# Mutating a minibinder against a Pseudomonas HigA2-like protein

A loop glycine, with no side chain to offer, gives this site a distinctive feature: a backbone-to-backbone hydrogen bond with the binder. It belongs to the target, a HigA2-like helix-turn-helix domain-containing protein from Pseudomonas. The site also takes in neighbouring helices and the target's N-terminal stretch.

Target sequence: MSLNQEFESVWDAIEPTAGAASVMKIRYMIMSAMIKKCRAFKVSRSVASKTLNIDILRYDQLLAGDIASFNIDELVELSLRIGLNVHVEVLGA

Starting binder, 93 residues: SEEEEYEEFKKMLTEKLGGDIGNPSKALAKILRAVVKNTPFRGLDLEFFEELQEIKEEFYKMIAEGKKEEAFEYLFRKLFELRREKRKKLAKQ

Predicted complex (target, then binder):
């Protein structure tokens, strides 16, 4: 591996393993899409949180981008409730 | 004072580098890890990481232009500004 090679994502630099970096990249992608979708709704916080089936505090955490508070399992579940589809392809190296 | 805080911040980051300043990608990775480690947990949101990604992209652009000294000064200044903004935002909560 070249010592001068640029890393594409800050996650590759800050996470201790490539696996941890990949997990963070996936969480980031899903959460970013969810926030964008939620901000496109023209409804109250109360209606949005009810649509997501989470309390208002949890909804505020989502919109604040509190990525550490949401794992992949929850992000996938919540994304479906607001009309997003998470599709995963596993490719070879 | 703000200038004294910046110089302390810069000194902390440069001490982490040791002899790695000659390898911009290795230096950047060490600096980013140190910044994340020294950022309060509540400040590690999507906006923070999005700004880190933008800072990394501009850093590499300056390196590609042969502006190594300017790239590191830009890096330290932008990371200091980001740190101050996050600390200020968290103090309001």
């Amino acid at each position: 591996m070249s010592l001068n090679q640029e890393f594409e994502s800050v996650w590759d630099a800050i996470e201790p393993t490539a696996g941890a970096a990949s997990v963070m990249k996936i969480r980031y992608m899903i959460m970013s899409a969810m926030i964008k979708k939620c901000r496109a709704f023209k409804v109250s916080r109360s209606v949005a949180s009810k649509t997501l089936n989470i309390d208002i505090l949890r909804y505020d955490q989502l919109l604040a981008g509190d990525i550490a508070s949401f794992n992949i399992d929850e992000l996938v579940e919540l994304s479906l409730r607001i009309g997003l589809n998470v599709h995963v392809e596993v490719l070879g190296a | 004072s703000e200038e004294e805080e910046y110089e302390e911040f810069k000194k902390m980051l440069t001490e982490k580098l040791g002899g790695d300043i000659g390898n911009p990608s290795k230096a950047l990775a060490k600096i980013l890890r140190a910044v994340v480690k020294n950022t309060p947990f509540r400040g590690l949101d999507l906006e923070f990481f999005e700004e880190l990604q933008e800072i990394k992209e501009e850093f590499y652009k300056m390196i590609a232009e042969g502006k190594k000294e300017e790239a590191f000064e830009y890096l330290f200044r932008k990371l200091f500004e980001l740190r101050r903004e996050k600390r200020k935002k968290l103090a309001k909560q």

Every structure and effect on binding here is computed, so each is a plausible estimate rather than a measurement. Each mutant is compared with the parent sequence, meaning the best design up to that point. Mutations are always in the binder.

## D45E

Binder D45 lies in a loop, against target G65. Does lengthening it to glutamate cost anything in predicted binding?

Result: No cost; predicted binding holds at about the same level. E45 only grazes target A64 and G65, while binder E50 gains a hydrogen bond and packing with target Y28, and binder L52 meets target V10. These additions bring no clear benefit, and the parent sequence keeps D45.

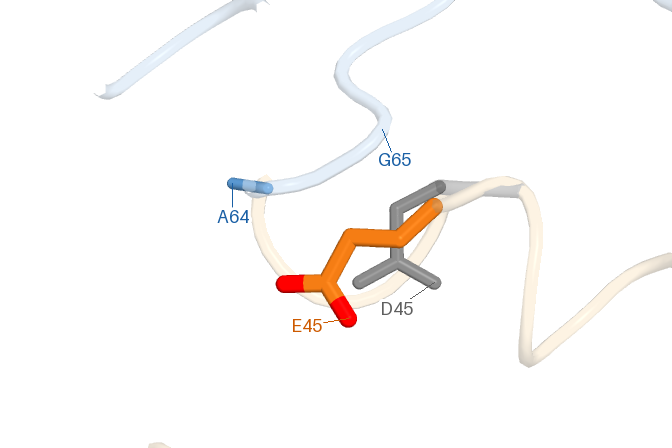
D45E beside target A64 and G65, with the old side chain gray, the new one orange and target residues blue. In every panel, a dashed line is a polar contact in that particular model; the discussion ignores those that don't recur across predictions.

## N23I+R33W

Binder N23, in a loop, touches target L3. Binder R33, in helix 2, hydrogen-bonds to the backbone of target A13 and rests on I14. How would you describe the predicted impact of making both hydrophobic?

Result: Strongly negative, most likely. The binder can no longer be placed reliably, and the pair is dropped. Tryptophan may fail to replace arginine's far-reaching hydrogen bond, though N23I could also be responsible.

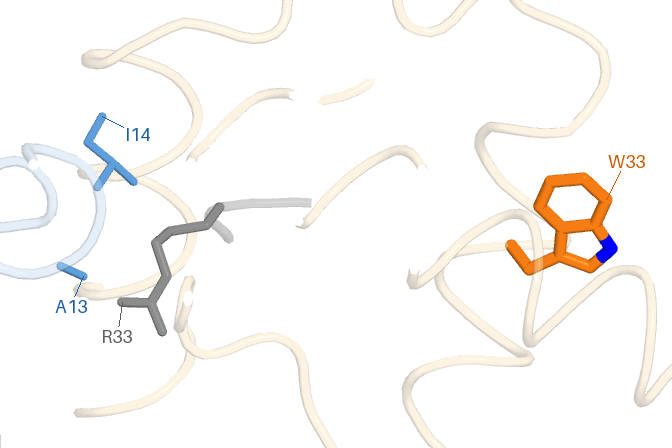
R33W laid onto the earlier design's pose, with target A13 and I14.

## L46F+Y60W

Binder L46, in helix 3, sits among target Y28, M31, S32, G65 and I67 and makes the backbone hydrogen bond with G65. Further along that helix, binder Y60 touches target E6. Put plainly, are these larger side chains expected to help or harm binding?

Result: They harm predicted binding badly, leaving no dependable model of the complex. A rigid phenyl ring may fit poorly where leucine sits, but its effect cannot be separated from that of Y60W. Neither is kept.

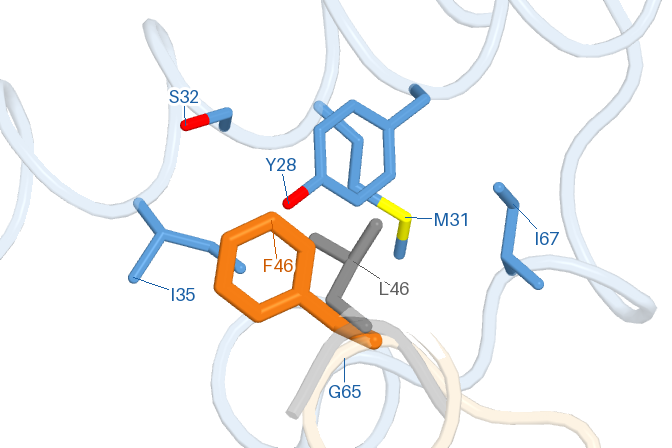
L46F with target Y28, M31, S32, I35, G65 and I67.

## L28F+L46Y

Binder L28, in helix 2, only brushes target F7, while binder L46 occupies the pocket around target M31 and I67. Does a mutant with aromatic rings at both positions show enhanced predicted affinity over the parent sequence?

Result: No, predicted affinity is diminished, and both leucines stay. The binding arrangement is too uncertain to supply contacts. Tyrosine's bulk and hydroxyl may suit the largely nonpolar pocket poorly, although L28F may contribute too.

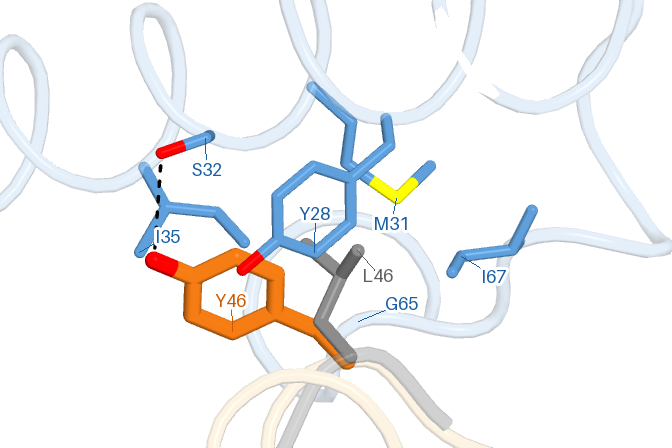
L46Y with target Y28, M31, S32, I35, G65 and I67.

## L46Y+K56T

The same pocket mutation now accompanies a change at binder K56, a helix 3 residue that hydrogen-bonds to the backbone of target F7 and E8 and lies against F7 and V10. How would you summarise the modelled consequence?

Result: Greatly reduced binding is predicted, with no trustworthy placement, and the pair is discarded. Tyrosine is again a suspect. Short, branched threonine may also fail to cover the surface that lysine reaches.

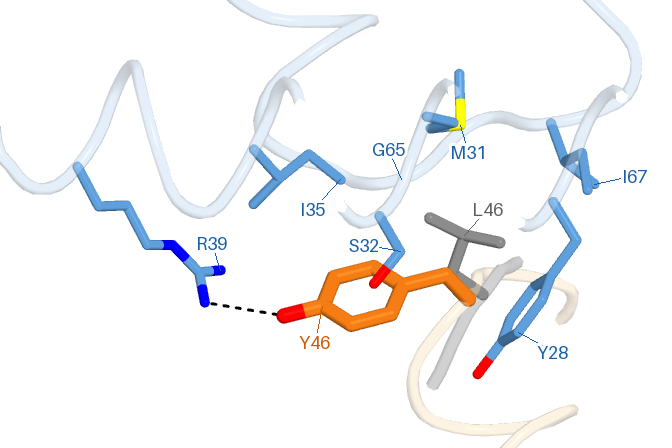
L46Y with target Y28, M31, S32, I35, R39, G65 and I67.

## Q53Y

Binder Q53, in helix 3, hydrogen-bonds to the backbone of target E8 and V10 and also leans on V10. With tyrosine here, is predicted binding increased, decreased or unchanged?

Result: Sharply decreased in the prediction, which settles on no reliable complex. Glutamine's amide can donate and accept hydrogen bonds through separate atoms, a good match for exposed backbone that tyrosine probably cannot reproduce. Q53 stays.

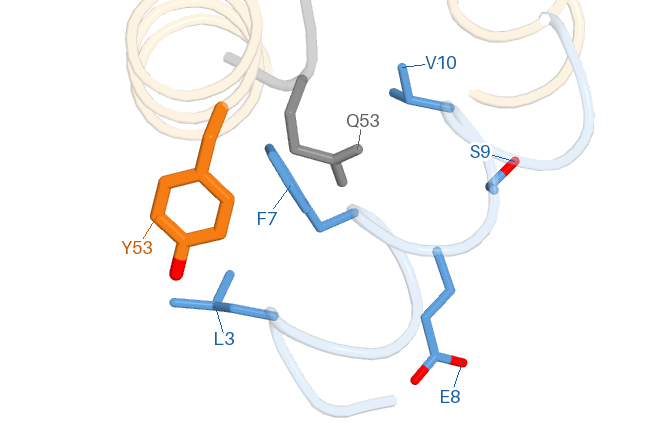
Q53Y with target L3, F7, E8, S9 and V10.

## K56M

Binder K56 offers a charged tip to the backbone of target F7 and E8 while lying against F7 and V10. Does swapping it for uncharged methionine cost any predicted binding?

Result: No, it gains predicted binding, and K56M enters the parent sequence. M56 gives up the hydrogen bonds but lies along target F7, E8, S9 and V10. A flexible, nonpolar chain plausibly covers this stretch without the cost of partly burying a charge.

Elsewhere, binder S25 trades a backbone hydrogen bond at target Q5 for one at E6, and binder E50 bonds to target Y28. Binder Q53 and Y60 lose their packing against target V10 and E6, respectively.

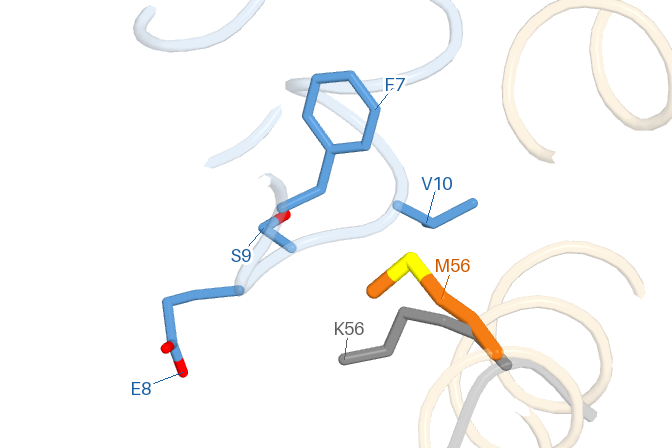
K56M with target F7, E8, S9 and V10.

## S25V+A29I

In helix 2, binder S25 hydrogen-bonds to the backbone of target N4 and E6, and binder A29 touches target F7. What is the expected impact of branched hydrophobic residues at both positions?

Result: Negative for predicted binding, most likely, so neither is kept. Both new side chains touch target F7, but serine's hydrogen bonds disappear, as does the one from binder Y60 to target E6. Losing the hydroxyl may matter, or isoleucine may take up too much room.

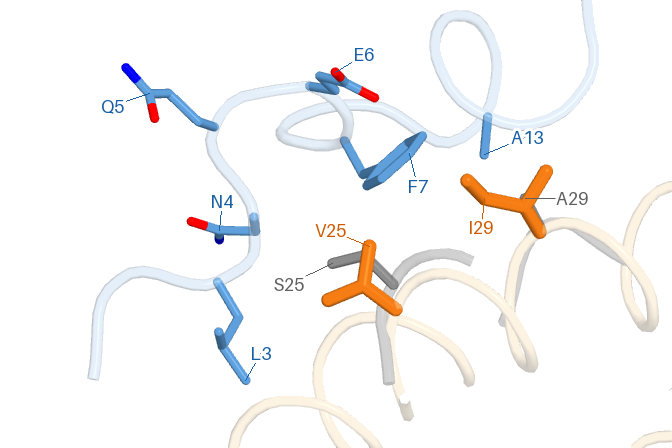
S25V+A29I with target L3, N4, Q5, E6, F7 and A13.

## L32S

Binder L32, in helix 2, makes only glancing contact with target V10, A13 and I14. In plain terms, does serine here help or harm modelled binding?

Result: It harms modelled binding severely, and the binder's position becomes uncertain. Such light contacts do not explain the loss. Leucine may instead support the binder's own helix packing beside these nonpolar target residues. It is retained.

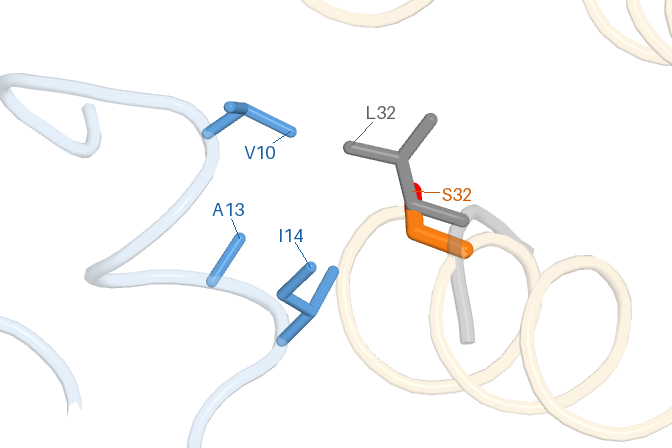
L32S with target V10, A13 and I14.

## R33F+Y60F

Binder R33 bonds to the backbone of target A13 and touches I14. In the current parent sequence, binder Y60 contacts target N4, Q5 and F7 and bonds to the backbone of E6 and F7. Does phenylalanine at both positions enhance predicted affinity?

Result: No, predicted affinity is diminished, and the pair is set aside. F33 scarcely reaches target I14, while F60 rests on target E6 and F7 without hydrogen bonds. Binder S25 also shifts its bonding from target N4 and E6 to Q5. The missing polar groups are a likely cause, though either mutation could dominate.

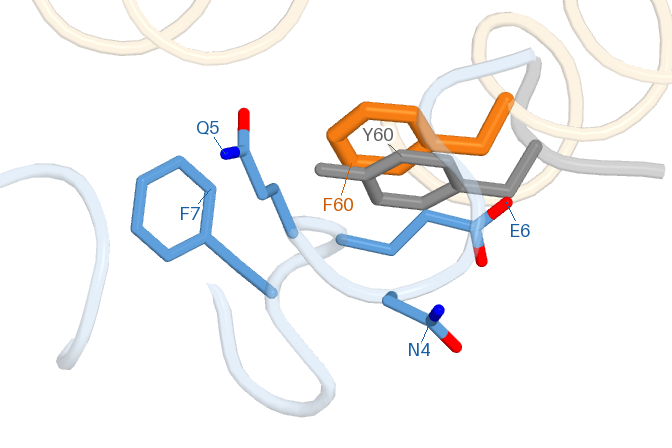
Y60F with target N4, Q5, E6 and F7.

## L32N

Binder L32, at the fringe of target V10, A13 and I14, now becomes asparagine, which is polar but close to leucine in size. What, in summary, is the computed consequence?

Result: Much reduced binding is predicted, with no credible docked arrangement, so L32 stays. Since serine and asparagine each fare badly alone, this position probably needs hydrophobic character, and perhaps leucine's preference for helices too.

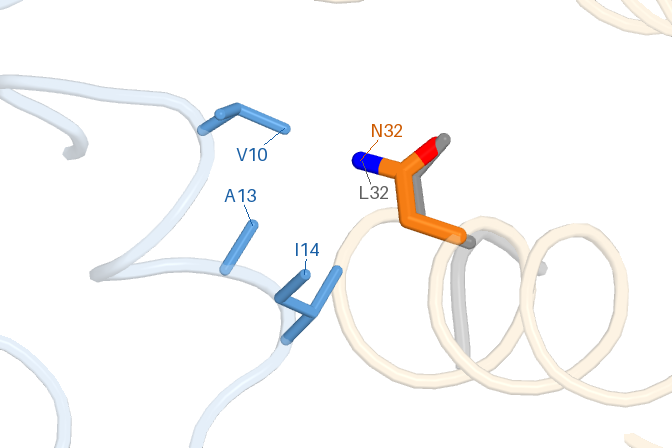
L32N with target V10, A13 and I14.

## F41E

Binder F41 lies in the loop between helices 2 and 3, against target A68. Would you classify predicted binding with glutamate here as increased, decreased or unchanged?

Result: Predicted binding is increased, and F41E joins K56M in the parent sequence. E41 only skims target A68, so the contacts do not explain the gain. One possibility is that a partly exposed loop position accommodates a charged group better than an oily ring.

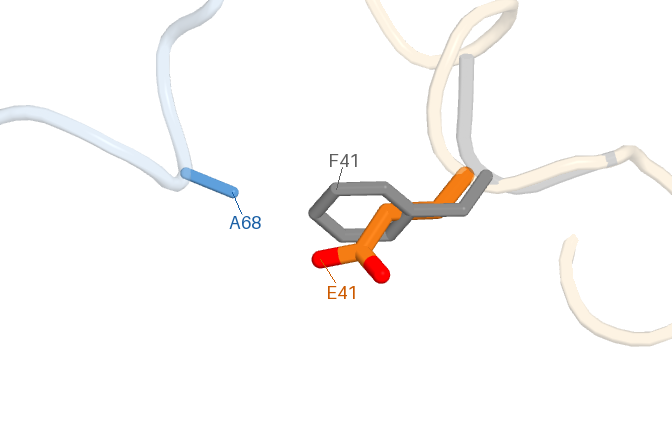
F41E beside target A68.

## M56W

Binder M56 runs along target F7, E8, S9 and V10. Does the broader surface of tryptophan come at any cost in predicted binding?

Result: Yes, a great deal of predicted binding is lost, and M56 stays. W56 touches target S9, V10 and A13, leaving F7 and E8. Binder Q53 now rests on target V10 but loses its backbone hydrogen bonds to E8 and V10, and binder L52 loses contact with V10. The rigid ring appears to disturb the fit of its neighbours.

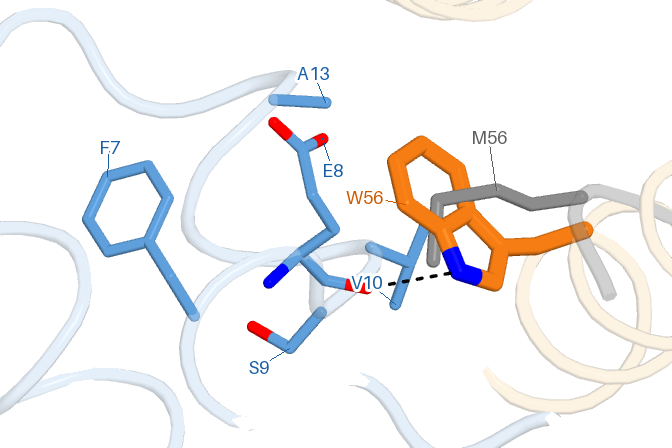
M56W with target F7, E8, S9, V10 and A13.

## L46Y+Y60N

Binder L46 sits among target Y28, M31, S32, G65 and I67, while binder Y60 now touches target Q5. How would you describe the predicted impact of tyrosine at 46 with asparagine at 60?

Result: Most likely very negative for modelled binding, and neither is carried forward. Y46 keeps the backbone bond to target G65 and reaches I35, but loses M31 and I67. N60 touches target E6 and bonds to the backbone of F7. Poor seating of the ring would fit the other mutants with an aromatic residue at 46, although none tests it alone.

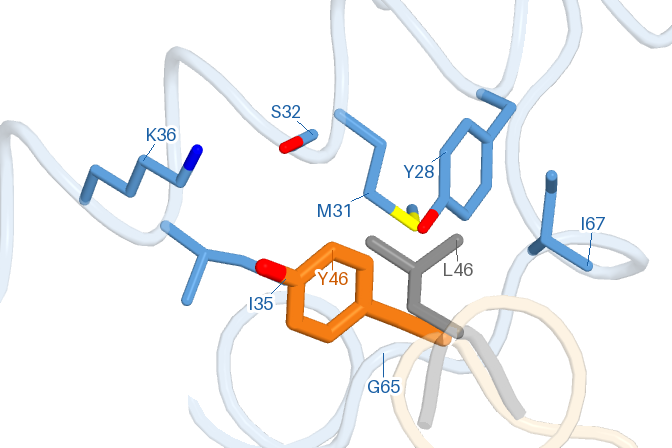
L46Y with target Y28, M31, S32, I35, K36, G65 and I67.

## A29V

The methyl group of binder A29 meets target F7. Simply put, should the larger valine help or harm predicted binding?

Result: It harms predicted binding, so alanine remains. V29 contacts target A13 in place of F7. Binder R33 gains a bond to the backbone of target E15, and binder Q53 touches target V10, without making up the loss. Together with S25V+A29I, this suggests that larger, branched side chains suit this helical position poorly.

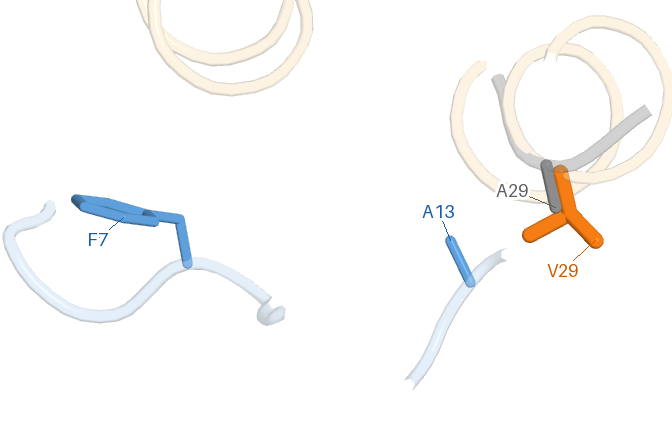
A29V with target F7 and A13.

## L46V+E50T

Binder L46 fills the pocket lined by target Y28, M31, S32, G65 and I67. One helical turn away, binder E50 touches target Y28 and hydrogen-bonds to it. Does shortening both enhance predicted affinity over the parent sequence?

Result: Yes, predicted affinity is enhanced, and both are kept. V46 retains leucine's partners, including the backbone bond to target G65, and adds I35. T50 still hydrogen-bonds to target Y28, though without the packing. Shorter side chains may let helix 3 settle more snugly, but neither mutation can be credited alone.

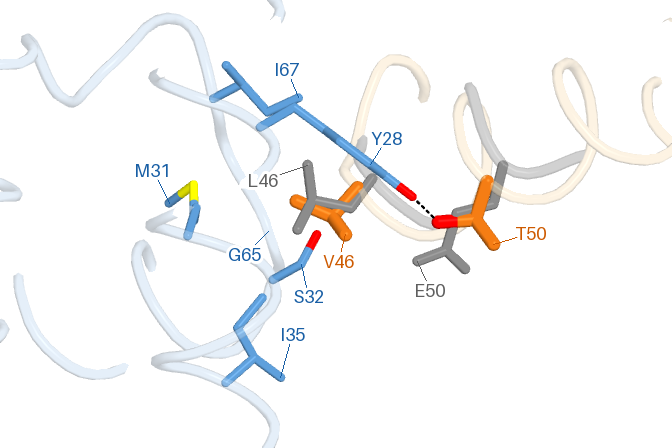
L46V+E50T with target Y28, M31, S32, I35, G65 and I67.

## What this target wants from a binder

The best design overall is F41E+L46V+E50T+K56M. It is predicted to bind far better than the starting binder, and its interface is modelled with confidence.

Final sequence: SEEEEYEEFKKMLTEKLGGDIGNPSKALAKILRAVVKNTPERGLDVEFFTELQEIMEEFYKMIAEGKKEEAFEYLFRKLFELRREKRKKLAKQ

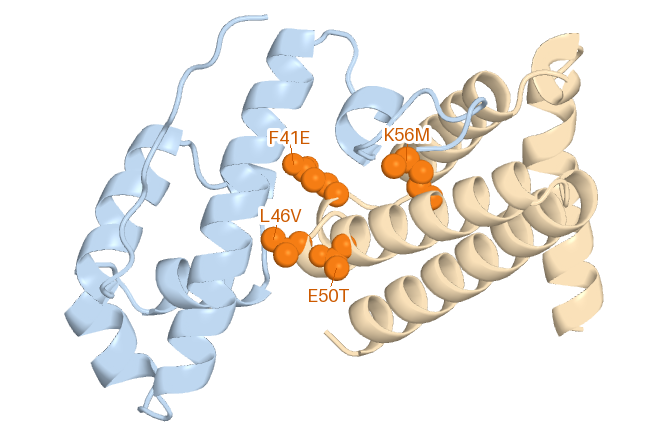
The whole final complex, with the target pale blue, the binder pale orange and the side chains that differ from the start as orange spheres.

At the pocket around target M31 and I67, the predictions favor a compact aliphatic residue at binder position 46, with its backbone bonded to target G65. Valine does best among those tried, paired with binder T50, which bonds to target Y28.

Along the target's N-terminal stretch, they favor polar groups that meet exposed backbone, most clearly binder Q53 and more tentatively S25 and R33. Beside these, they favor flexible methionine at 56 and small alanine at 29. Binder V36 and F49 cover target I14, and binder L52 covers target V10, though these positions are untested. Binder Y60 is retained but never changed alone. At the margins, the predictions favor leucine at 32 and glutamate over phenylalanine at 41.

The binder mutations they disfavor are polar residues at 32, tyrosine at 53, tryptophan at 56 and larger branched residues at 29. Aromatic rings at 33 and 46 also look unfavorable, though that evidence comes entirely from paired mutations.